# A minibinder against a gamma-glutamyl-gamma-aminobutyrate hydrolase family protein

The target is a gamma-glutamyl-gamma-aminobutyrate hydrolase family protein from Actinomycetota, or possibly one domain of it. Its site is a beta strand flanked by largely hydrophobic helical surfaces, with polar loops nearby.

Target sequence: MDAFEITAVRAALDLDLPILAICRGHQVLNVALGGTLIQHLDTTDDHRDTMHTVQMVSGSLAALAMGTHEPFVHSFHHQAIEKLANDLAVVGTHHDGTIEAVQHVSKHWVIGVQWHPEDTAADDASQQGLFDALIQHVR

Starting binder, 66 residues: MSKKLIRAIRRAARKMKKKAEEKGEDPSYIGLIVIIDKKGNVFIIDDDENDEEEREEFFKELDKYR

The structures here are modeled, so every effect on binding is a prediction, not a measurement.

The binder's first strand pairs with target residues Pro18 to Ile22. Its first helix lies against target Phe131, the following loop reaches target His78, and its second helix covers target Phe4 to Leu15. Each trial mutates the best design so far, and mutations carry forward only when the result scores above it.

## Trial 1

Binder Pro27 to Asp changes a loop residue resting on target Phe76, and Leu62 to Val shortens a second-helix residue touching target Ala11, Leu15 and Leu17. The pair is predicted to weaken binding. Asp27 keeps its contact, but Val62 no longer reaches target Leu17, which may explain the loss.

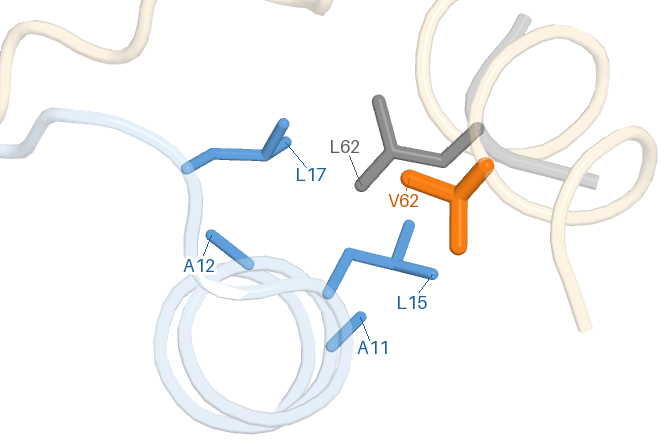
Leu62 to Val, with the old side chain gray, the new one orange, and target Ala11, Leu15 and Leu17 blue. These views use one predicted model apiece and draw its polar contacts as dashes; a bond that most other predictions lack is treated as absent in the text.

## Trial 2

The mutations are Pro27 to Ile, Leu32 to Lys and Phe58 to His. The old residues meet target Phe76, the Ile22 backbone and Ala8, respectively. Predicted binding is about unchanged. The binder sits differently, with Lys32 against target Leu17 and the other two making no consistent contact, so this says little about the original pose.

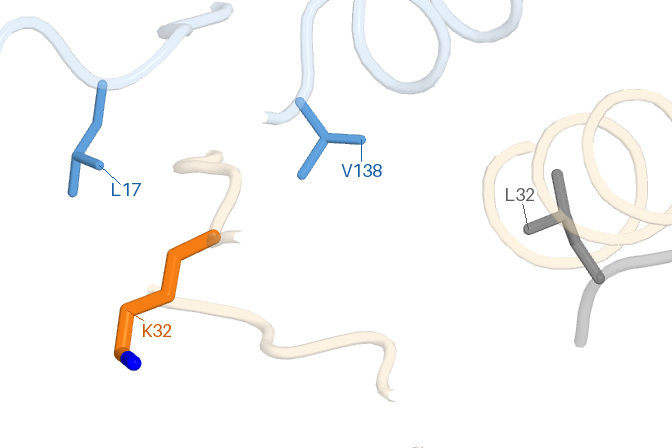
Leu32 to Lys near target Leu17 and Val138, with the old binder overlaid on the new pose.

## Trial 3

Ile6 to Leu alters a first-helix contact with target Ala121, Gln128 and Phe131. It comes with Ile30 to Leu, at a loosely engaged loop position, and Ile33 to Ser, in the strand against target Val9, Gly25 and Val28. The design scores level with the start. Leu6 exchanges target Gln128 for Glu118, and Ser33 touches target Ala21. A new backbone hydrogen bond from Leu30 to target Arg24 perhaps offsets the lost packing.

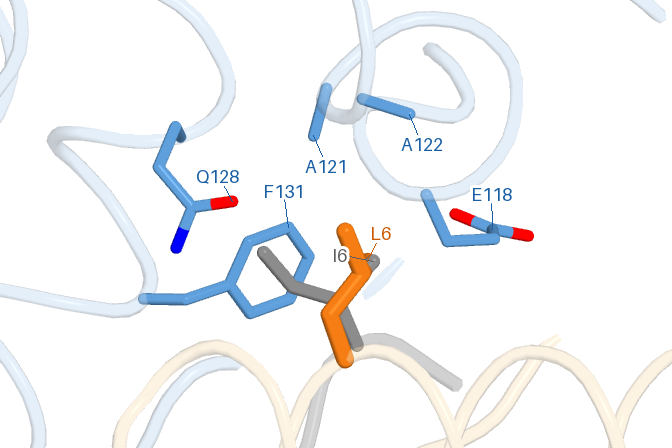
Ile6 to Leu among target Glu118, Ala121, Gln128 and Phe131.

## Trial 4

Ile30 to Leu returns with Leu5 to Glu and Leu32 to Tyr. Leu5 lies against target Phe131 and Ile135, while Leu32 pairs with target Ile22. There is no clear change in predicted binding. Glu5 largely disengages, but Tyr32 keeps the pairing and hydrogen-bonds to target Glu118, and Leu30 again bonds to target Arg24. Gains and losses may cancel.

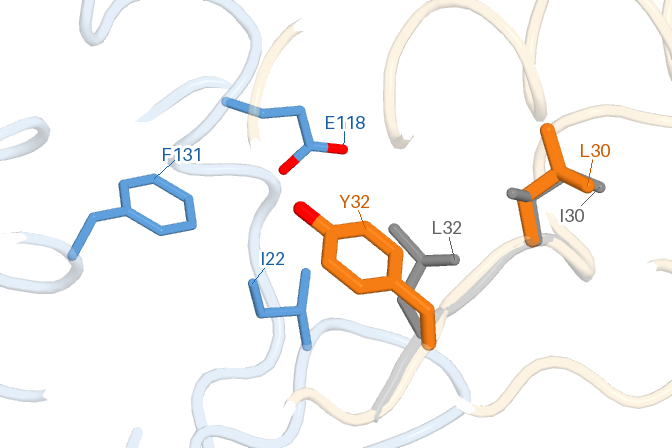
Leu32 to Tyr and Ile30 to Leu, with target Ile22, Glu118 and Phe131.

## Trial 5

Arg10 to Phe replaces a helix residue hydrogen-bonded to the backbone of target Glu118 and Asp119. Tyr29 to Asp replaces a loop residue bonded to target Arg24 and His78. This scores below the start. Phe10 settles against target Glu118, Ala121 and Phe131, while Asp29 only grazes its neighbors. The missing hydrogen bonds are a plausible cause.

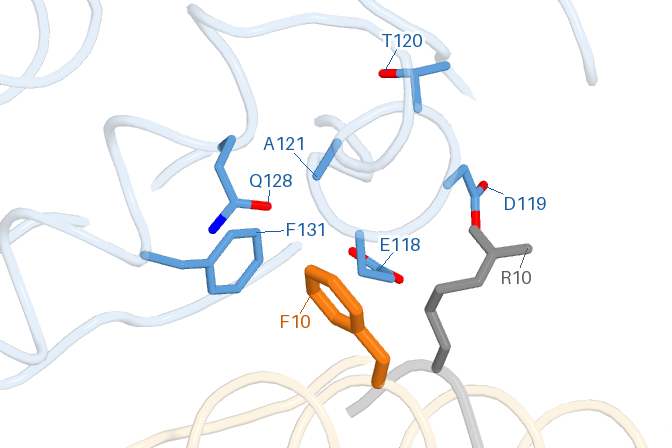
Arg10 to Phe beside target Glu118, Asp119, Ala121 and Phe131.

## Trial 6

Both mutations fall in the first strand: Gly31 to Ala, close to target Ile22 through Gly25, and Ile35 to Arg, against target Ala12, Leu17 and Ile19. They are predicted to weaken binding greatly. Arg35 meets target Val138 instead, and Ala31 makes little contact. A charge probably suits that hydrophobic patch poorly, though the added methyl could also contribute.

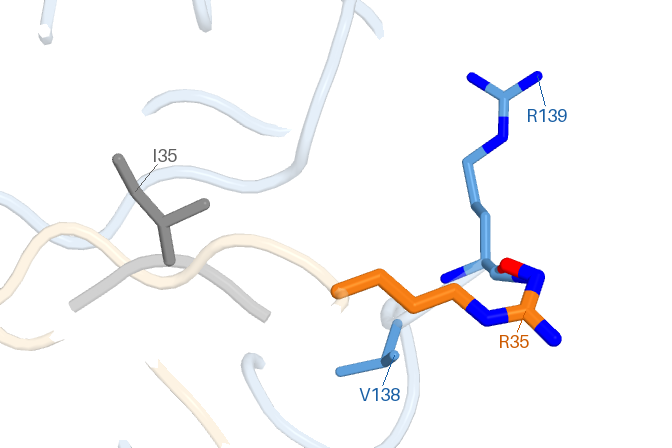
Ile35 to Arg near target Val138 and Arg139, with the old binder overlaid on the new pose.

## Trial 7

Ile30 to Val, Asp47 to Ser and Asn50 to Leu all affect loops. Ile30 is scarcely engaged, Asp47 bonds to the backbone of target Asp2 and Glu5, and Asn50 touches target Phe4. The result scores below the start. Val30 and Leu50 behave much like their predecessors. Ser47 removes a charge from beside two acids but loses the hydrogen bonds, which may matter more.

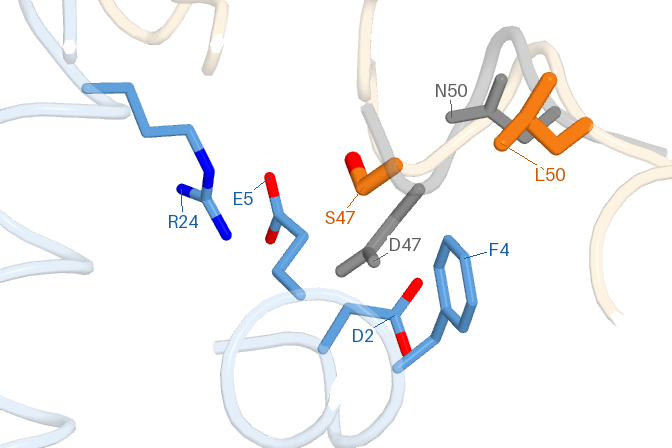
Asp47 to Ser and Asn50 to Leu, with target Asp2, Phe4, Glu5 and Arg24.

## Trial 8

Ile9 to Val trims a helix residue touching target Glu118 and Phe131, and Lys38 to Pro changes a loop residue touching target Leu17 and Arg139. Together they are predicted to strengthen binding, and both carry forward. Val9 keeps its partners, Pro38 keeps target Leu17, and binder Ala13 and Ile30 now reach target Glu118 and His116, respectively. The helix may seat more closely, or proline may usefully stiffen the loop.

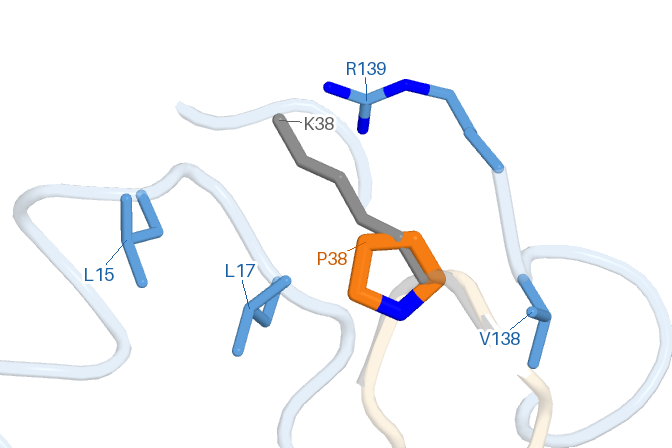
Lys38 to Pro beside target Leu17, Val138 and Arg139.

## Trial 9

Leu5 to Lys puts a charge where the binder meets target Phe131 and Ile135. Lys17 to Asp reverses one that touches target Phe76 and forms a salt bridge with target Asp119. The design scores far below the best so far. Lys5 finds no stable partner, and Asp17 sits near target Glu118 and Asp119. Since trial 4 tolerates a charge at position 5, repulsion at Asp17 seems the likelier cause.

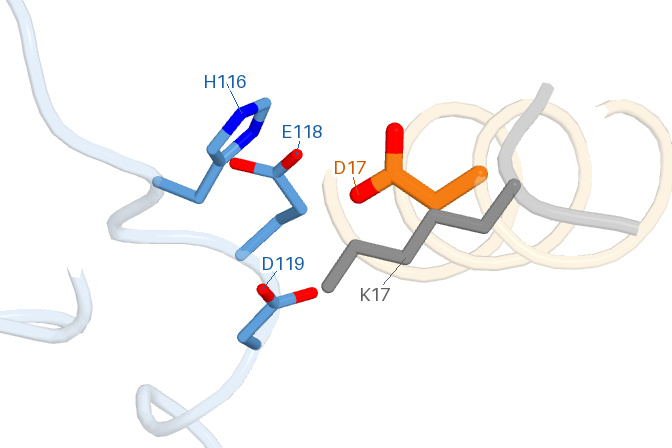
Lys17 to Asp near target Glu118 and Asp119, with the old binder overlaid on the new pose.

## Trial 10

Ile30 to Met and Leu32 to Met change contacts with target His116 and Ile22, while Leu62 to Pro changes the one with target Ala11, Leu15 and Leu17. Binding is predicted to weaken. Both methionines make backbone hydrogen bonds to the target, but Pro62 only brushes target Leu15. Proline probably costs packing and may distort the helix end.

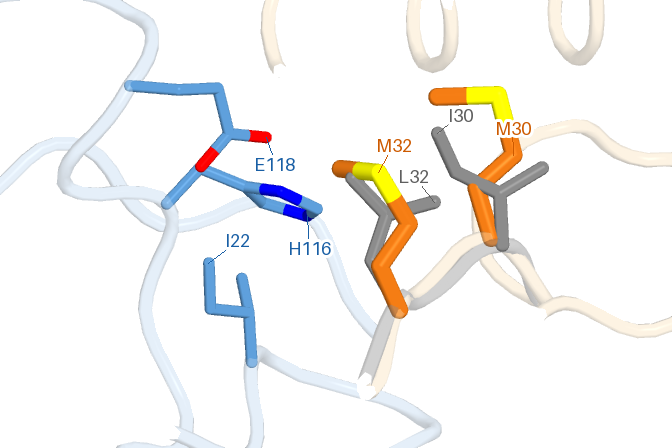
Leu32 to Met and Ile30 to Met, with target Ile22, His116 and Glu118.

## Trial 11

Here the mutations are Ile30 to Lys, Gly31 to Glu and Asp47 to Gln. Ile30 touches target His116, Gly31 makes little contact, and Asp47 forms a salt bridge with target Arg24. The combination scores far below the best design so far. Lys30 bridges to target Glu118 and Asp119, and Glu31 to target Arg24, but Glu31 also approaches target Glu5 and Gln47 largely lets go. Position 31 may have little room for a side chain.

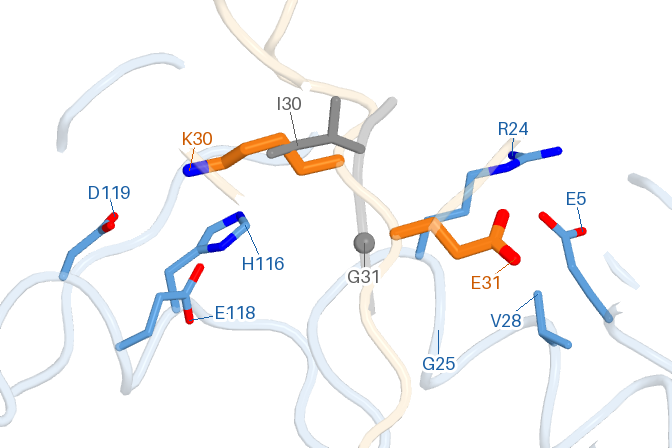
Ile30 to Lys and Gly31 to Glu among target Glu5, Arg24, Glu118 and Asp119.

## Trial 12

Ile6 to Thr makes the contact with target Ala121, Gln128 and Phe131 more polar, and Tyr65 to Val shrinks a residue lying on target Leu15. Predicted binding holds about steady. Thr6 stays on target Phe131 and hydrogen-bonds to target Gln128, possibly compensating for Val65, which hardly reaches the target.

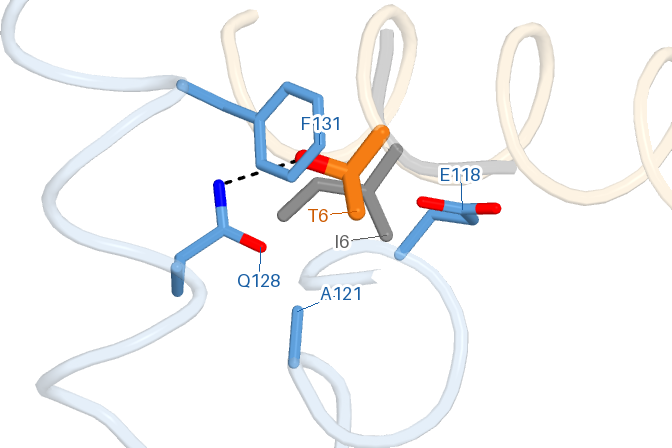
Ile6 to Thr beside target Ala121, Gln128 and Phe131.

## Trial 13

Leu5 to Phe, Ser28 to Trp and Asp46 to Arg all add bulk. Leu5 meets target Phe131 and Ile135, Ser28 hydrogen-bonds to target Arg48 and His78, and Asp46 is peripheral. The trio is predicted to weaken binding. Phe5 adds target Leu134, Trp28 spreads over the target's loops, and Arg46 stays peripheral. The extra packing may not repay the serine's lost hydrogen bonds.

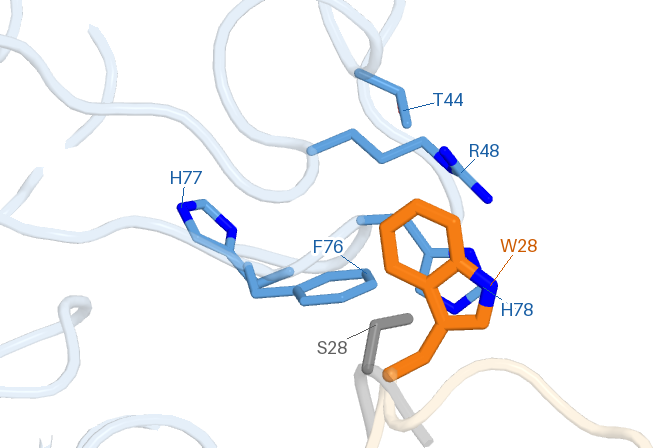
Ser28 to Trp with target Thr44, Arg48, Phe76, His77 and His78.

## Trial 14

Leu5 to Tyr and Ile35 to Val alter the hydrophobic contacts around target Phe131 and Ile19, respectively, while Arg66 to Met changes the mostly free terminus. This scores far below the best design so far. Met66 gains target Leu15, but Tyr5 loses target Phe131 and Val35 loses target Ile19. Poorer packing on both sides of the strand is a likely reason.

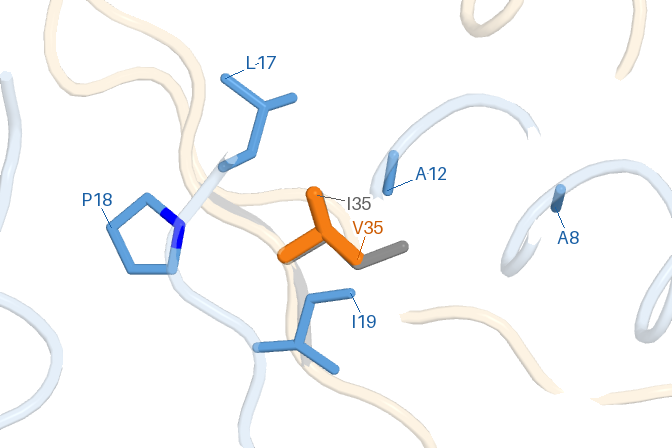
Ile35 to Val beside target Ala12, Leu17 and Ile19.

## Trial 15

Tyr29 to Asp now comes with Ala13 to Met and Arg55 to Lys. Tyr29 contacts target His78 and Gln79, Ala13 touches target Glu118, and Arg55 meets target Asp2 and Phe4. The set is predicted to strengthen binding, and all three carry forward.

Asp29 hydrogen-bonds to target Gln27 and His78 and to the backbone of target Phe76, His78 and Gln79. Met13 reaches from the first helix to target Ile22, His116 and Glu118, while Lys55 keeps only target Phe4. A carboxylate suits a loop offering hydrogen-bond donors, but Asp29 forms no such network in trial 5, so its value probably depends on the surrounding binder.

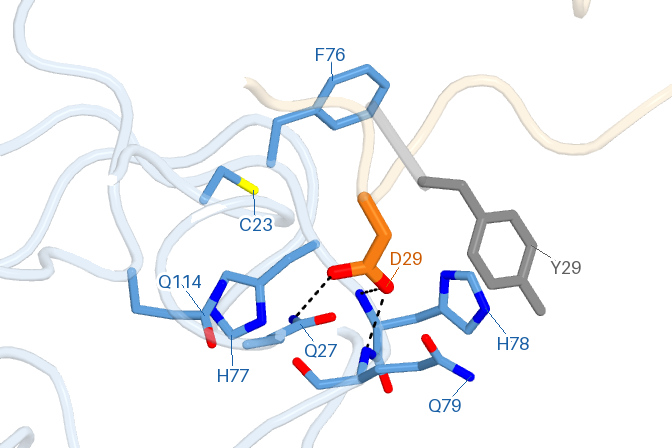
Tyr29 to Asp among target Gln27, Phe76, His77, His78 and Gln79.

## Trial 16

Ile30 to Pro changes a residue now backbone-bonded to target Arg24, and Leu62 to Arg changes the contact with target Ala11, Leu15 and Leu17. Predicted binding weakens sharply. Pro30 touches target Phe76 and His116 but loses the bond, and Arg62 retains only target Ala11. Proline's rigid ring and missing amide hydrogen may upset the loop, compounding the lost packing.

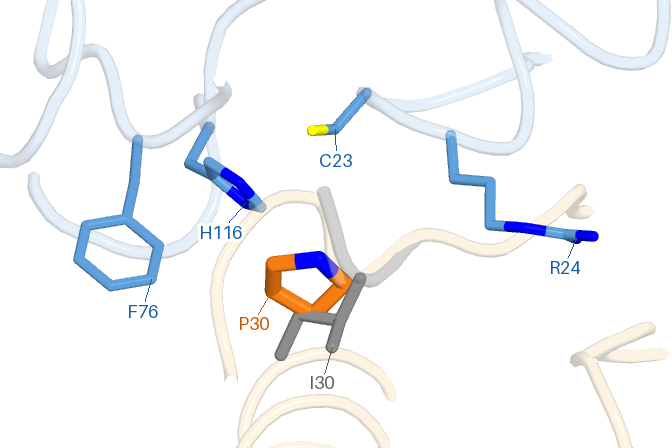
Ile30 to Pro near target Arg24, Phe76 and His116.

## Trial 17

Ile45 to Arg replaces a second-strand residue lying on target Phe4, Glu5 and Ala8, and Asp47 to Ser replaces the salt-bridge partner of target Arg24. The pair scores below the best design so far. Arg45 loses target Glu5, while Ser47 keeps its backbone bond to that residue but forms no salt bridge. Either loss could be responsible.

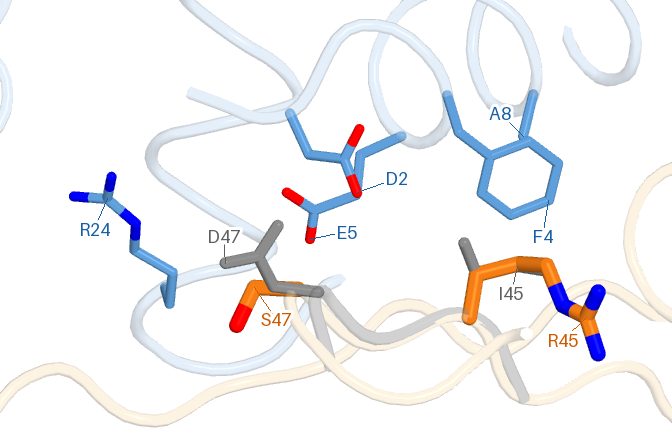
Asp47 to Ser and Ile45 to Arg, with target Phe4, Glu5, Ala8 and Arg24.

## Trial 18

Ile6 to Glu, Asp29 to Arg and Leu32 to His change residues engaging target Phe131, the His78 loop and Ile22, respectively. They are predicted to weaken binding. His32 preserves its contacts, but Glu6 and Arg29 nearly leave the target. Lost helix packing and lost loop hydrogen bonds probably both contribute.

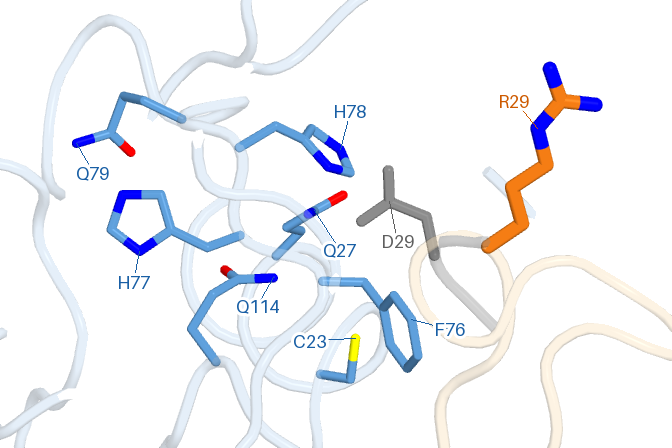
Asp29 to Arg with target Gln27, Phe76, His78 and Gln79.

## The final design

The overall best comes from trial 15 and scores far above the start, with a confidently predicted interface. It carries Ile9 to Val, Ala13 to Met, Tyr29 to Asp, Lys38 to Pro and Arg55 to Lys.

Final sequence: MSKKLIRAVRRAMRKMKKKAEEKGEDPSDIGLIVIIDPKGNVFIIDDDENDEEEKEEFFKELDKYR

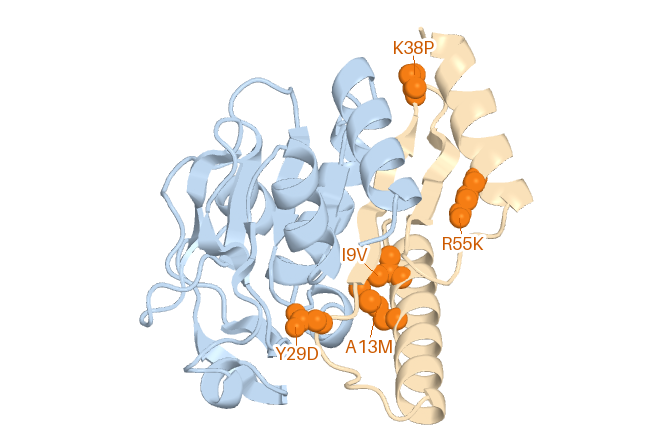
The final complex, with the target pale blue, the binder pale orange and the mutated side chains as orange spheres.

## What this target wants

No mutation is tested alone, so preferences at single positions are inferences. The predictions favor a strand paired to the target through binder positions 32, 34 and 36, with hydrophobic packing on either side. Binder Ile35 and Leu62 cover the patch around target Leu17, Leu5 and Ile6 cover target Phe131, and Met13 reaches target Ile22. Positions 6 and 32 tolerate some variety.

At the polar loops, the predictions favor short hydrogen-bonding side chains: binder Ser28 and Asp29 around target His78, and binder Asp47 opposite target Arg24. They disfavor designs that shorten or charge binder positions 35 and 62, replace Gly31, put proline at 30 or 62, or place an acid at 17 beside target Glu118 and Asp119. Extra bulk or new salt bridges do not ensure stronger predicted binding when existing contacts are given up for them.